Our target is the small ribosomal subunit protein bS6 from the Microgenomates group: MINTFPFVMIITMRSYELTLILNAGLDKSSQEKVLTKIKKIIDDSGGKMGKVEEWGKRQLSYPIKKQKEGVYLLLTLELEGKEAKKIEEKLKLEESVLRHLLIRKE

Our starting binder is a nanobody: QVQLQESGGGLVQAGGSLRLSCVASGRTLSYAEMVWFRQAPGKERKFVAAILVSEIDYAESVKGRFTISRDNAKNTVHLQMNSLKPEDTAVYYCHSHYPPSLDEYWGKGTQVTVSS

Predicted starting complex, target first:
């Protein structure tokens, strides 16, 4: 009898926090469009975008993409670990996203 | 409470190099945005370089000459300054911002003087 040890690919979903700093010149309608686009990026990766906390417009410590203010948002996400870097790379391409910080929750 | 301590400043001739360090206590730096600012006498504090996880930014005046890096094991951020010019003379400040909590901290600064 040939003994086989099955190899199972385990897809592990992790909880993340995503802090976003958006262009402060966006009105609320434009901010919602940006969030919808971000949600699509997350959904296309097989992830799930959860709660969105709005922390409001704040002065930046230094200009980012020539902006002196930004709108701060905190999102909860569920992602496969391997998708986190890909999502970050896509976020870097978004003109309206001045900064992002993706932290895996413990 | 986070405390930041800069070191590595000093007097150097134009064209020379210095390496600044900023060591944090009280919180790990791995997810903090770490920023170097500099302030010449009588002038506004100006941005030099920033690092947040995988993103690095430089002021145009220092691109190609300065390199920011982070050593998470030592809870330390470095600024390698090469090809120094007299106009780089300033007090250099380490600044920490932790975006999820919006907390900000400043070091006391370290003097860099570049002689011609």

Residues are numbered sequentially along each chain, without an antibody numbering scheme. The site is a face of the target's strands, flanked by a helix carrying Lys85 to Lys92 and a loop carrying Ser61 and Tyr62. The nanobody starts with CDR3 across the strands, CDR2 near the target's Arg99, and CDR1 and framework residues around its Tyr62. Every structure and outcome here is a computed prediction, untested by experiment. Each step is made on the running best and compared with it, and the swaps are always in the binder.

We begin in CDR2 with Asp57 to His, and predicted binding is reduced. The aspartate forms a salt bridge with the target's Arg99, while the histidine variant has no reliable modelled pose. Losing the negative charge beside that arginine is a plausible cause.

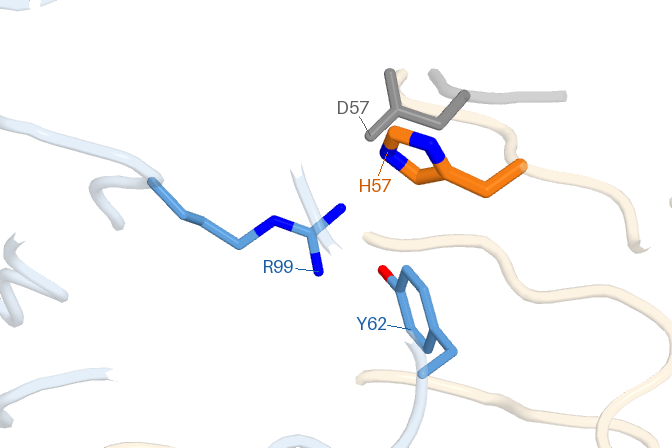
Asp57 to His near Tyr62 and Arg99, with the old side chain gray, the new one orange and target residues blue. Each close-up shows one of several predicted models, with close polar atoms joined by dashes; the text counts only contacts that most of the models share.

Next is Tyr31 to Trp in CDR1, which reduces predicted binding. The tyrosine rests on the target's Leu101 and Ile103. Tryptophan might seem suited to that hydrophobic patch, but the complex becomes uncertain, so we cannot see what the larger ring does.

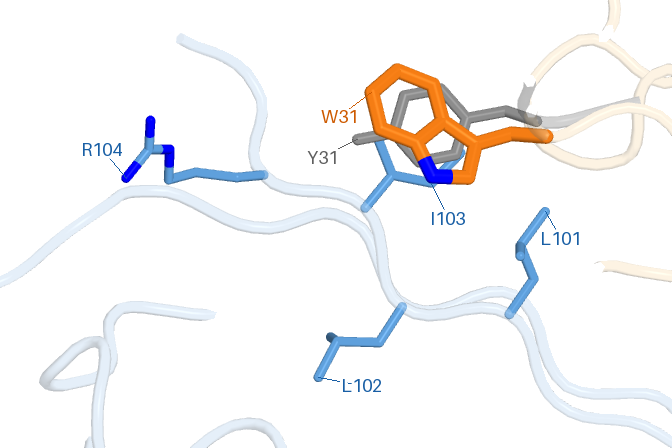
Tyr31 to Trp beside the target's Leu101 and Ile103.

Now take Tyr31 to Lys, Tyr98 to Met and Glu104 to Gln together: predicted binding is reduced. Tyr31 has the substantial contacts here, since Tyr98 only grazes the target's Ile103 and Glu104 its Ser61. Without a trustworthy pose, and with the swaps bundled, we cannot single out a cause.

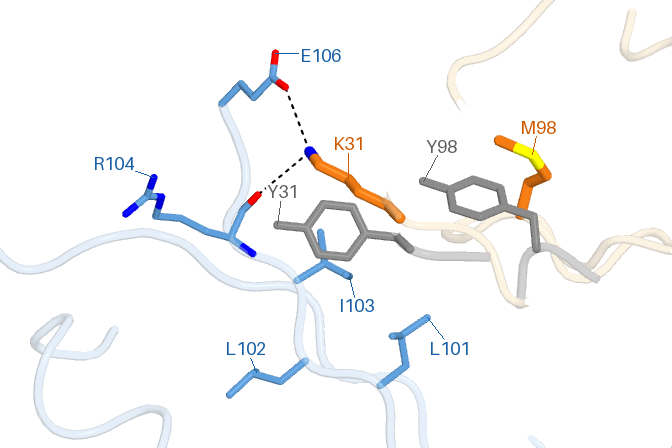
Tyr31 to Lys and Tyr98 to Met near the target's Leu101, Ile103 and Arg104.

Back in CDR2, Val53 to Lys, Ser54 to Asp and Glu55 to Leu improve predicted binding. Where valine merely brushed the target's Leu101, lysine lies against it, forms a salt bridge with Glu88 and hydrogen bonds to the backbone of Leu102. Asp54 turns a faint contact with the target's Lys92 into a salt bridge, although it sits near the like-charged Glu89. Leu55 gives up glutamate's bridge to Arg99, keeps touching Lys92 and adds His100. The loop seems better matched to the charged helix, and all three swaps go forward.

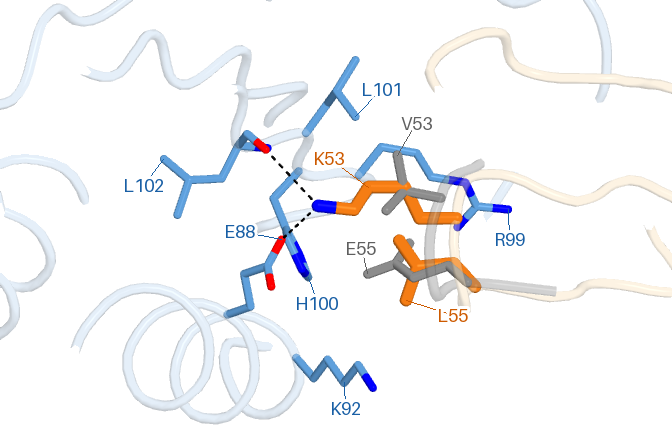
Val53 to Lys and Glu55 to Leu with the target's Glu88, Lys92, Arg99 and Leu101.

With Pro99 to Leu in CDR3, predicted binding is improved. Proline touches the target's Leu101, and leucine extends that contact to Thr19 and Tyr72, probably covering the strand surface more fully. Elsewhere, the binder's Asp54 gains a salt bridge with Lys85 and its Pro100 settles against Trp55. Leu99 joins the running best.

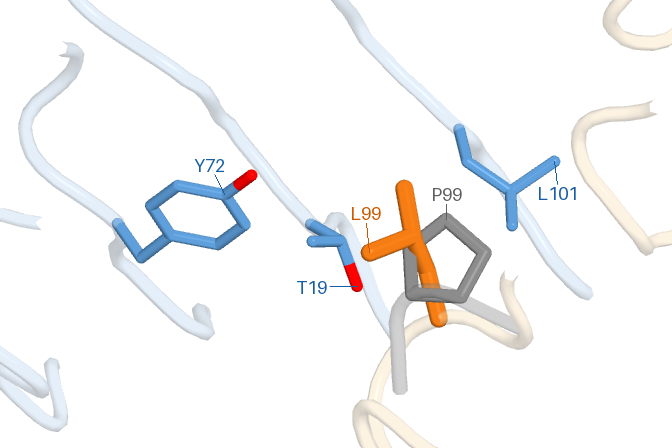
Pro99 to Leu among the target's Thr19, Tyr72 and Leu101.

The next step combines Tyr31 to Lys, Lys53 to His and Leu55 to Ala, and predicted binding is greatly reduced. Lys31 keeps the target's Ile103 but loses Leu101. His53 hardly reaches Leu101 and lacks the bonds to Glu88 and Leu102, while Ala55 leaves Lys92 and His100. The binder's Asp54 also loses Lys85. So much changes that no single swap can take the blame.

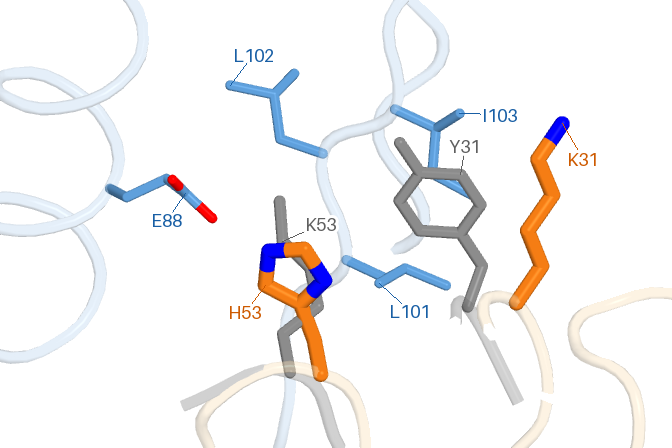
Lys53 to His and Tyr31 to Lys near the target's Glu88, Leu101, Leu102 and Ile103.

Changing His97 to Lys in CDR3 improves predicted binding. By now the histidine only skims the target's Ser61 and Tyr72, whereas the longer lysine hydrogen bonds to Ser61. The neighbors rearrange too: the binder's Glu33 leaves Tyr62 and Arg99 for Ser61, and its Asp57 packs against Tyr62 and hydrogen bonds to it. The benefit may come from this whole polar network. We keep Lys97.

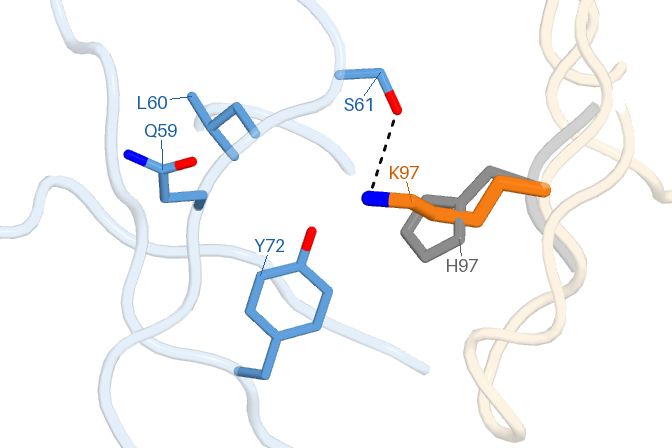
His97 to Lys beside the target's Ser61 and Tyr72.

When we make Asp54 to Asn, Asp57 to Met and Pro100 to Ile together, predicted binding is sharply reduced. Asn54 loses the bridges to the target's Lys85 and Lys92. Met57 lies against Tyr62, Ile64 and Arg99 but lacks aspartate's hydrogen bond and salt bridge, and Ile100 keeps Trp55 while losing Leu74. The binder's Glu33 and Lys97 also release Ser61. Added nonpolar contact apparently fails to make up for these losses.

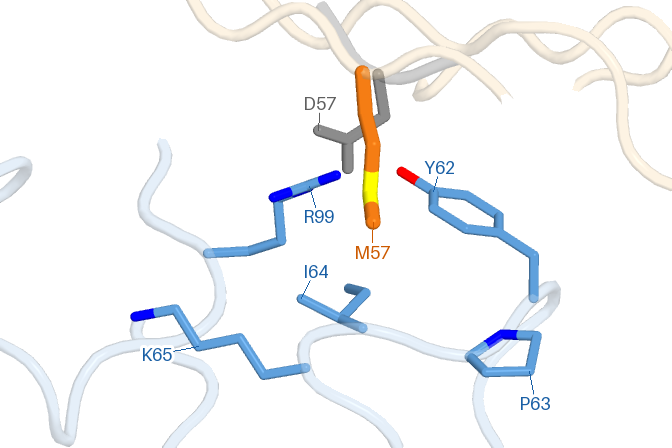
Asp57 to Met with the target's Tyr62, Ile64 and Arg99.

For Leu52 to Met, Asp54 to Glu and Leu99 to Ala, predicted binding is greatly reduced. Met52 touches the target's Arg99 and Leu101 just as leucine does. Glu54 holds Lys85 but not Lys92, from which the binder's Leu55 also pulls away. Ala99 scarcely reaches Thr19 and Leu101. That fits a need for bulk at binder position 99, though this step cannot isolate it.

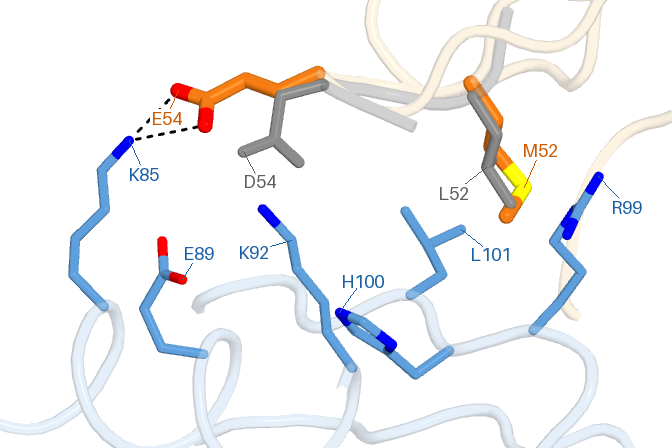
Leu52 to Met and Asp54 to Glu near the target's Lys85, Lys92, Arg99 and Leu101.

Lys97 to Ile, on its own, reduces predicted binding. Isoleucine cannot hydrogen bond to the target's Ser61 through its side chain and makes only glancing contact. The binder's Glu33 returns to Tyr62 and Arg99, and its Asp57 lets go of Tyr62, suggesting that lysine supports the surrounding arrangement.

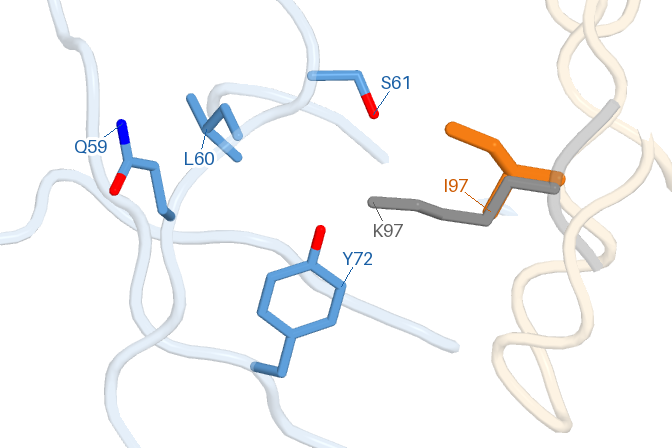
Lys97 to Ile near the target's Gln59, Ser61 and Tyr72.

Now Asp54 to Asn comes alone, and predicted binding is essentially unchanged. The bridges to the target's Lys85 and Lys92 vanish, but so does the like-charge pairing with Glu89, and these may offset each other. The binder's Leu55 also picks up Arg99. The earlier drop with Asn54 therefore probably involved its companion swaps.

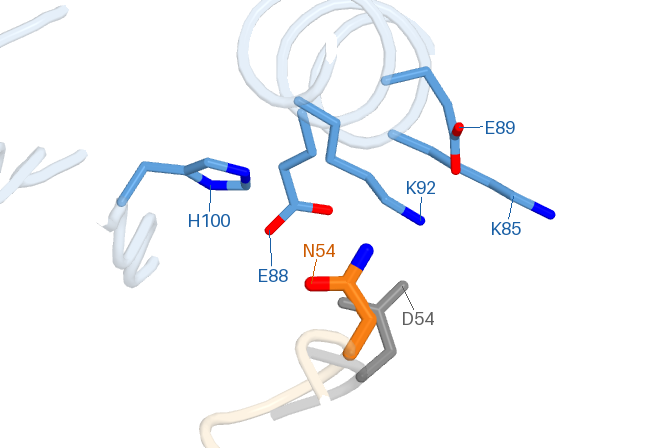
Asp54 to Asn among the target's Lys85, Glu89 and Lys92.

In CDR1, Val35 to Ile leaves predicted binding about the same. Both side chains sit against the target's Tyr62. The binder's Glu33 switches from Ser61 back to Tyr62 and Arg99, and its Asp57 loses the hydrogen bond to Tyr62, so those particular polar pairings appear negotiable.

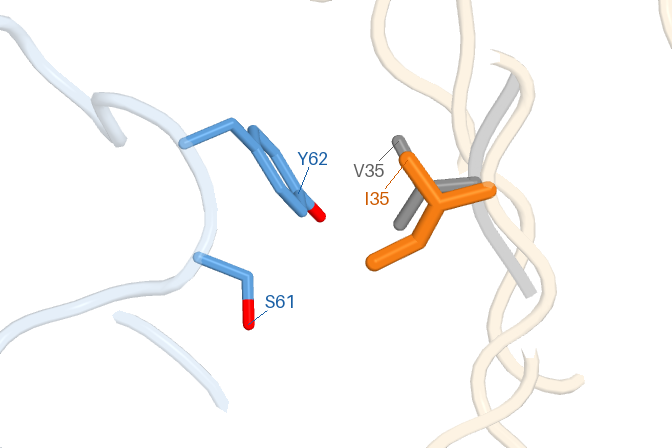
Val35 to Ile beside the target's Ser61 and Tyr62.

With Asp57 to Gly, predicted binding is severely reduced. Glycine has no side chain to meet the target's Tyr62 or pair with Arg99, and no dependable pose emerges. Together with the histidine and methionine variants, this suggests that an acidic group matters here.

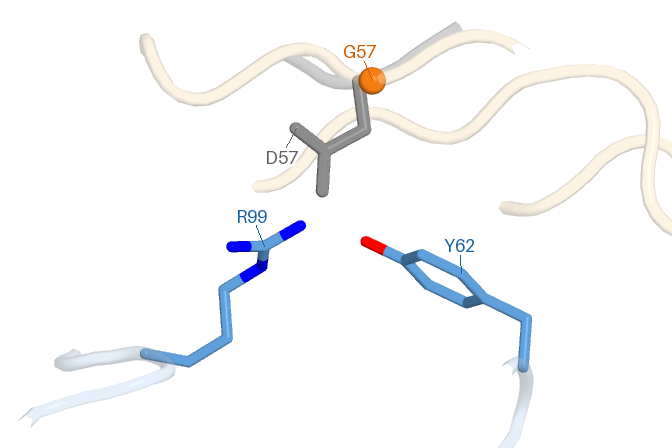
Asp57 to Gly near the target's Tyr62 and Arg99.

We turn to Lys53 to Tyr, and predicted binding is greatly reduced. Tyrosine just brushes the target's Glu88, losing the salt bridge, the packing on Leu101 and the backbone bond to Leu102. The binder's Leu52 and Leu55 lose contacts as well. Lysine's flexible stem and charged tip seem to do a job that neither this ring nor the earlier histidine can.

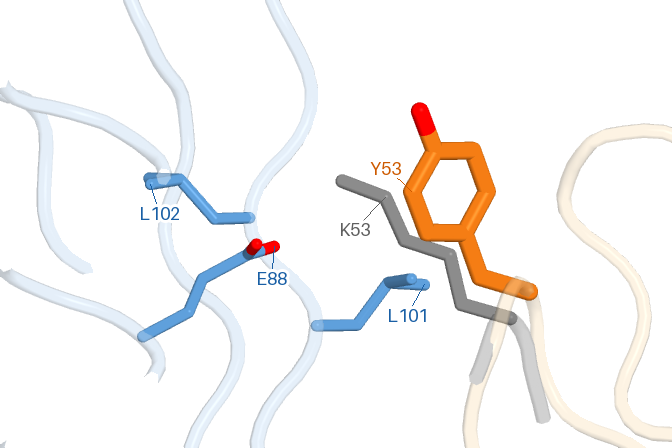
Lys53 to Tyr with the target's Glu88, Leu101 and Leu102.

Leu55 to Glu restores the starting residue, with predicted binding effectively unchanged. Glutamate stays against the target's Lys92 and forms a salt bridge with it, while contact with His100 goes and the binder's Leu52 leaves Arg99. The trade looks even, which hints that the earlier CDR2 gain owed more to Lys53 than to Leu55.

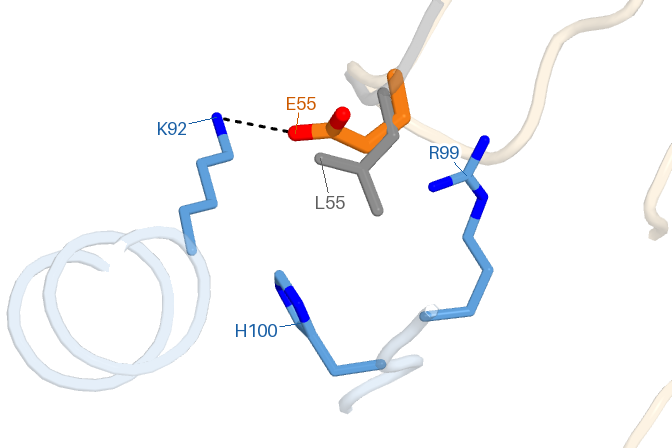
Leu55 to Glu near the target's Lys92, Arg99 and His100.

After Lys97 to Leu, predicted binding is strongly reduced. Leucine loses the hydrogen bond to the target's Ser61 and only grazes Tyr72. The binder's Glu33 again leaves Ser61, and its Asp57 stops packing on Tyr62, although its Phe37 gains contact there. A hydrophobic side chain seems poorly suited to this polar spot, but the contacts do not explain why leucine fares worse than isoleucine.

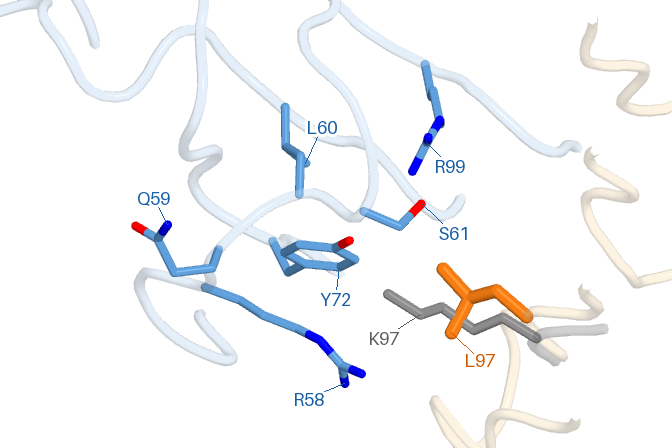
Lys97 to Leu near the target's Ser61 and Tyr72.

Asp54 to Tyr leaves predicted binding roughly unchanged. In place of the bridges to the target's Lys85 and Lys92, tyrosine leans on Glu88 and Lys92 and hydrogen bonds to His100 and the Glu88 backbone. This position evidently accommodates quite different chemistries.

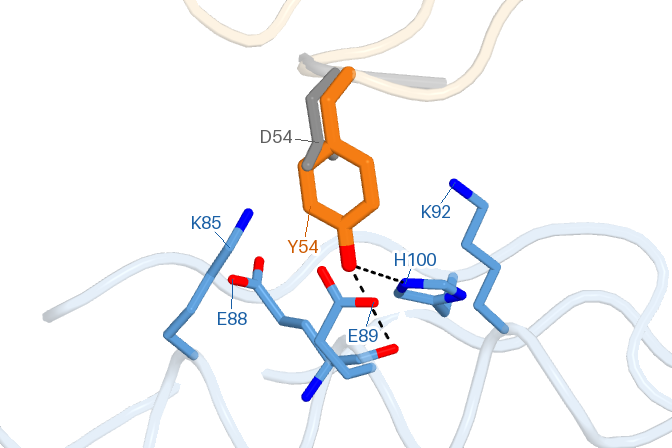
Asp54 to Tyr among the target's Glu88, Lys92 and His100.

In CDR3, Pro100 to Arg improves predicted binding. Proline sits against the target's Trp55 and Leu74. Arginine gives up Leu74, keeps Trp55 and reaches Glu17 for a salt bridge, which probably accounts for the gain. The binder's Lys97 loses its hydrogen bond to Ser61, so that bond does not appear indispensable. Arg100 is kept.

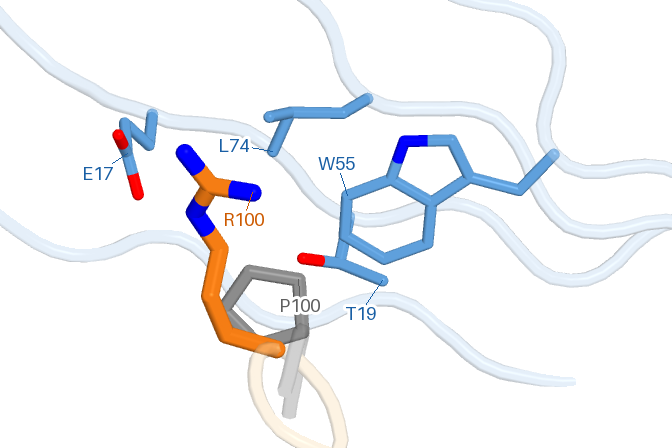
Pro100 to Arg with the target's Glu17, Trp55 and Leu74.

That gives us the best design overall, carrying Lys53, Asp54, Leu55, Lys97, Leu99 and Arg100. Its interface is confidently modelled, and its predicted binding is greatly improved over the start: QVQLQESGGGLVQAGGSLRLSCVASGRTLSYAEMVWFRQAPGKERKFVAAILKDLIDYAESVKGRFTISRDNAKNTVHLQMNSLKPEDTAVYYCHSKYLRSLDEYWGKGTQVTVSS

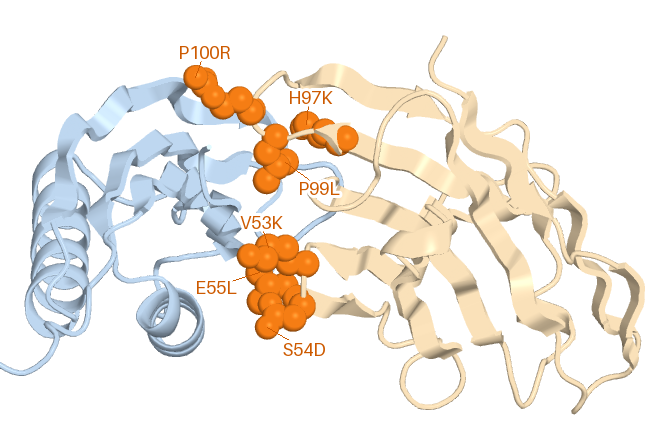
The whole final complex, with the target pale blue, the binder pale orange and side chains that differ from the start as orange spheres.

So what does this target want? The predictions favor hydrophobic cover on its strands, with well-placed charges around it. On the binder, that means Tyr31 over Leu101 and Ile103, Leu52 against Arg99 and Leu101, and Leu99 reaching Thr19. Val35, Phe47 and Ala50 surround the target's Tyr62, and Leu102 lies against its Arg58, though of these only position 35 is varied, and it accepts isoleucine.

The clearest preferences are for binder Asp57 facing the target's Arg99, Lys53 reaching Glu88 and the Leu102 backbone, and Arg100 lying along Trp55 toward Glu17. Lysine is also favored at 97, near Ser61, although its hydrogen bond does not persist. Binder positions 54 and 55 are more forgiving, accepting Asp, Asn or Tyr and Leu or Glu, respectively.

The predictions argue against removing the acid at 57, putting a ring at 53, placing a branched hydrophobic residue at 97, or enlarging Tyr31 to tryptophan. Lysine at 31 and alanine at 55 or 99 also look unpromising, though that evidence comes only from combined swaps.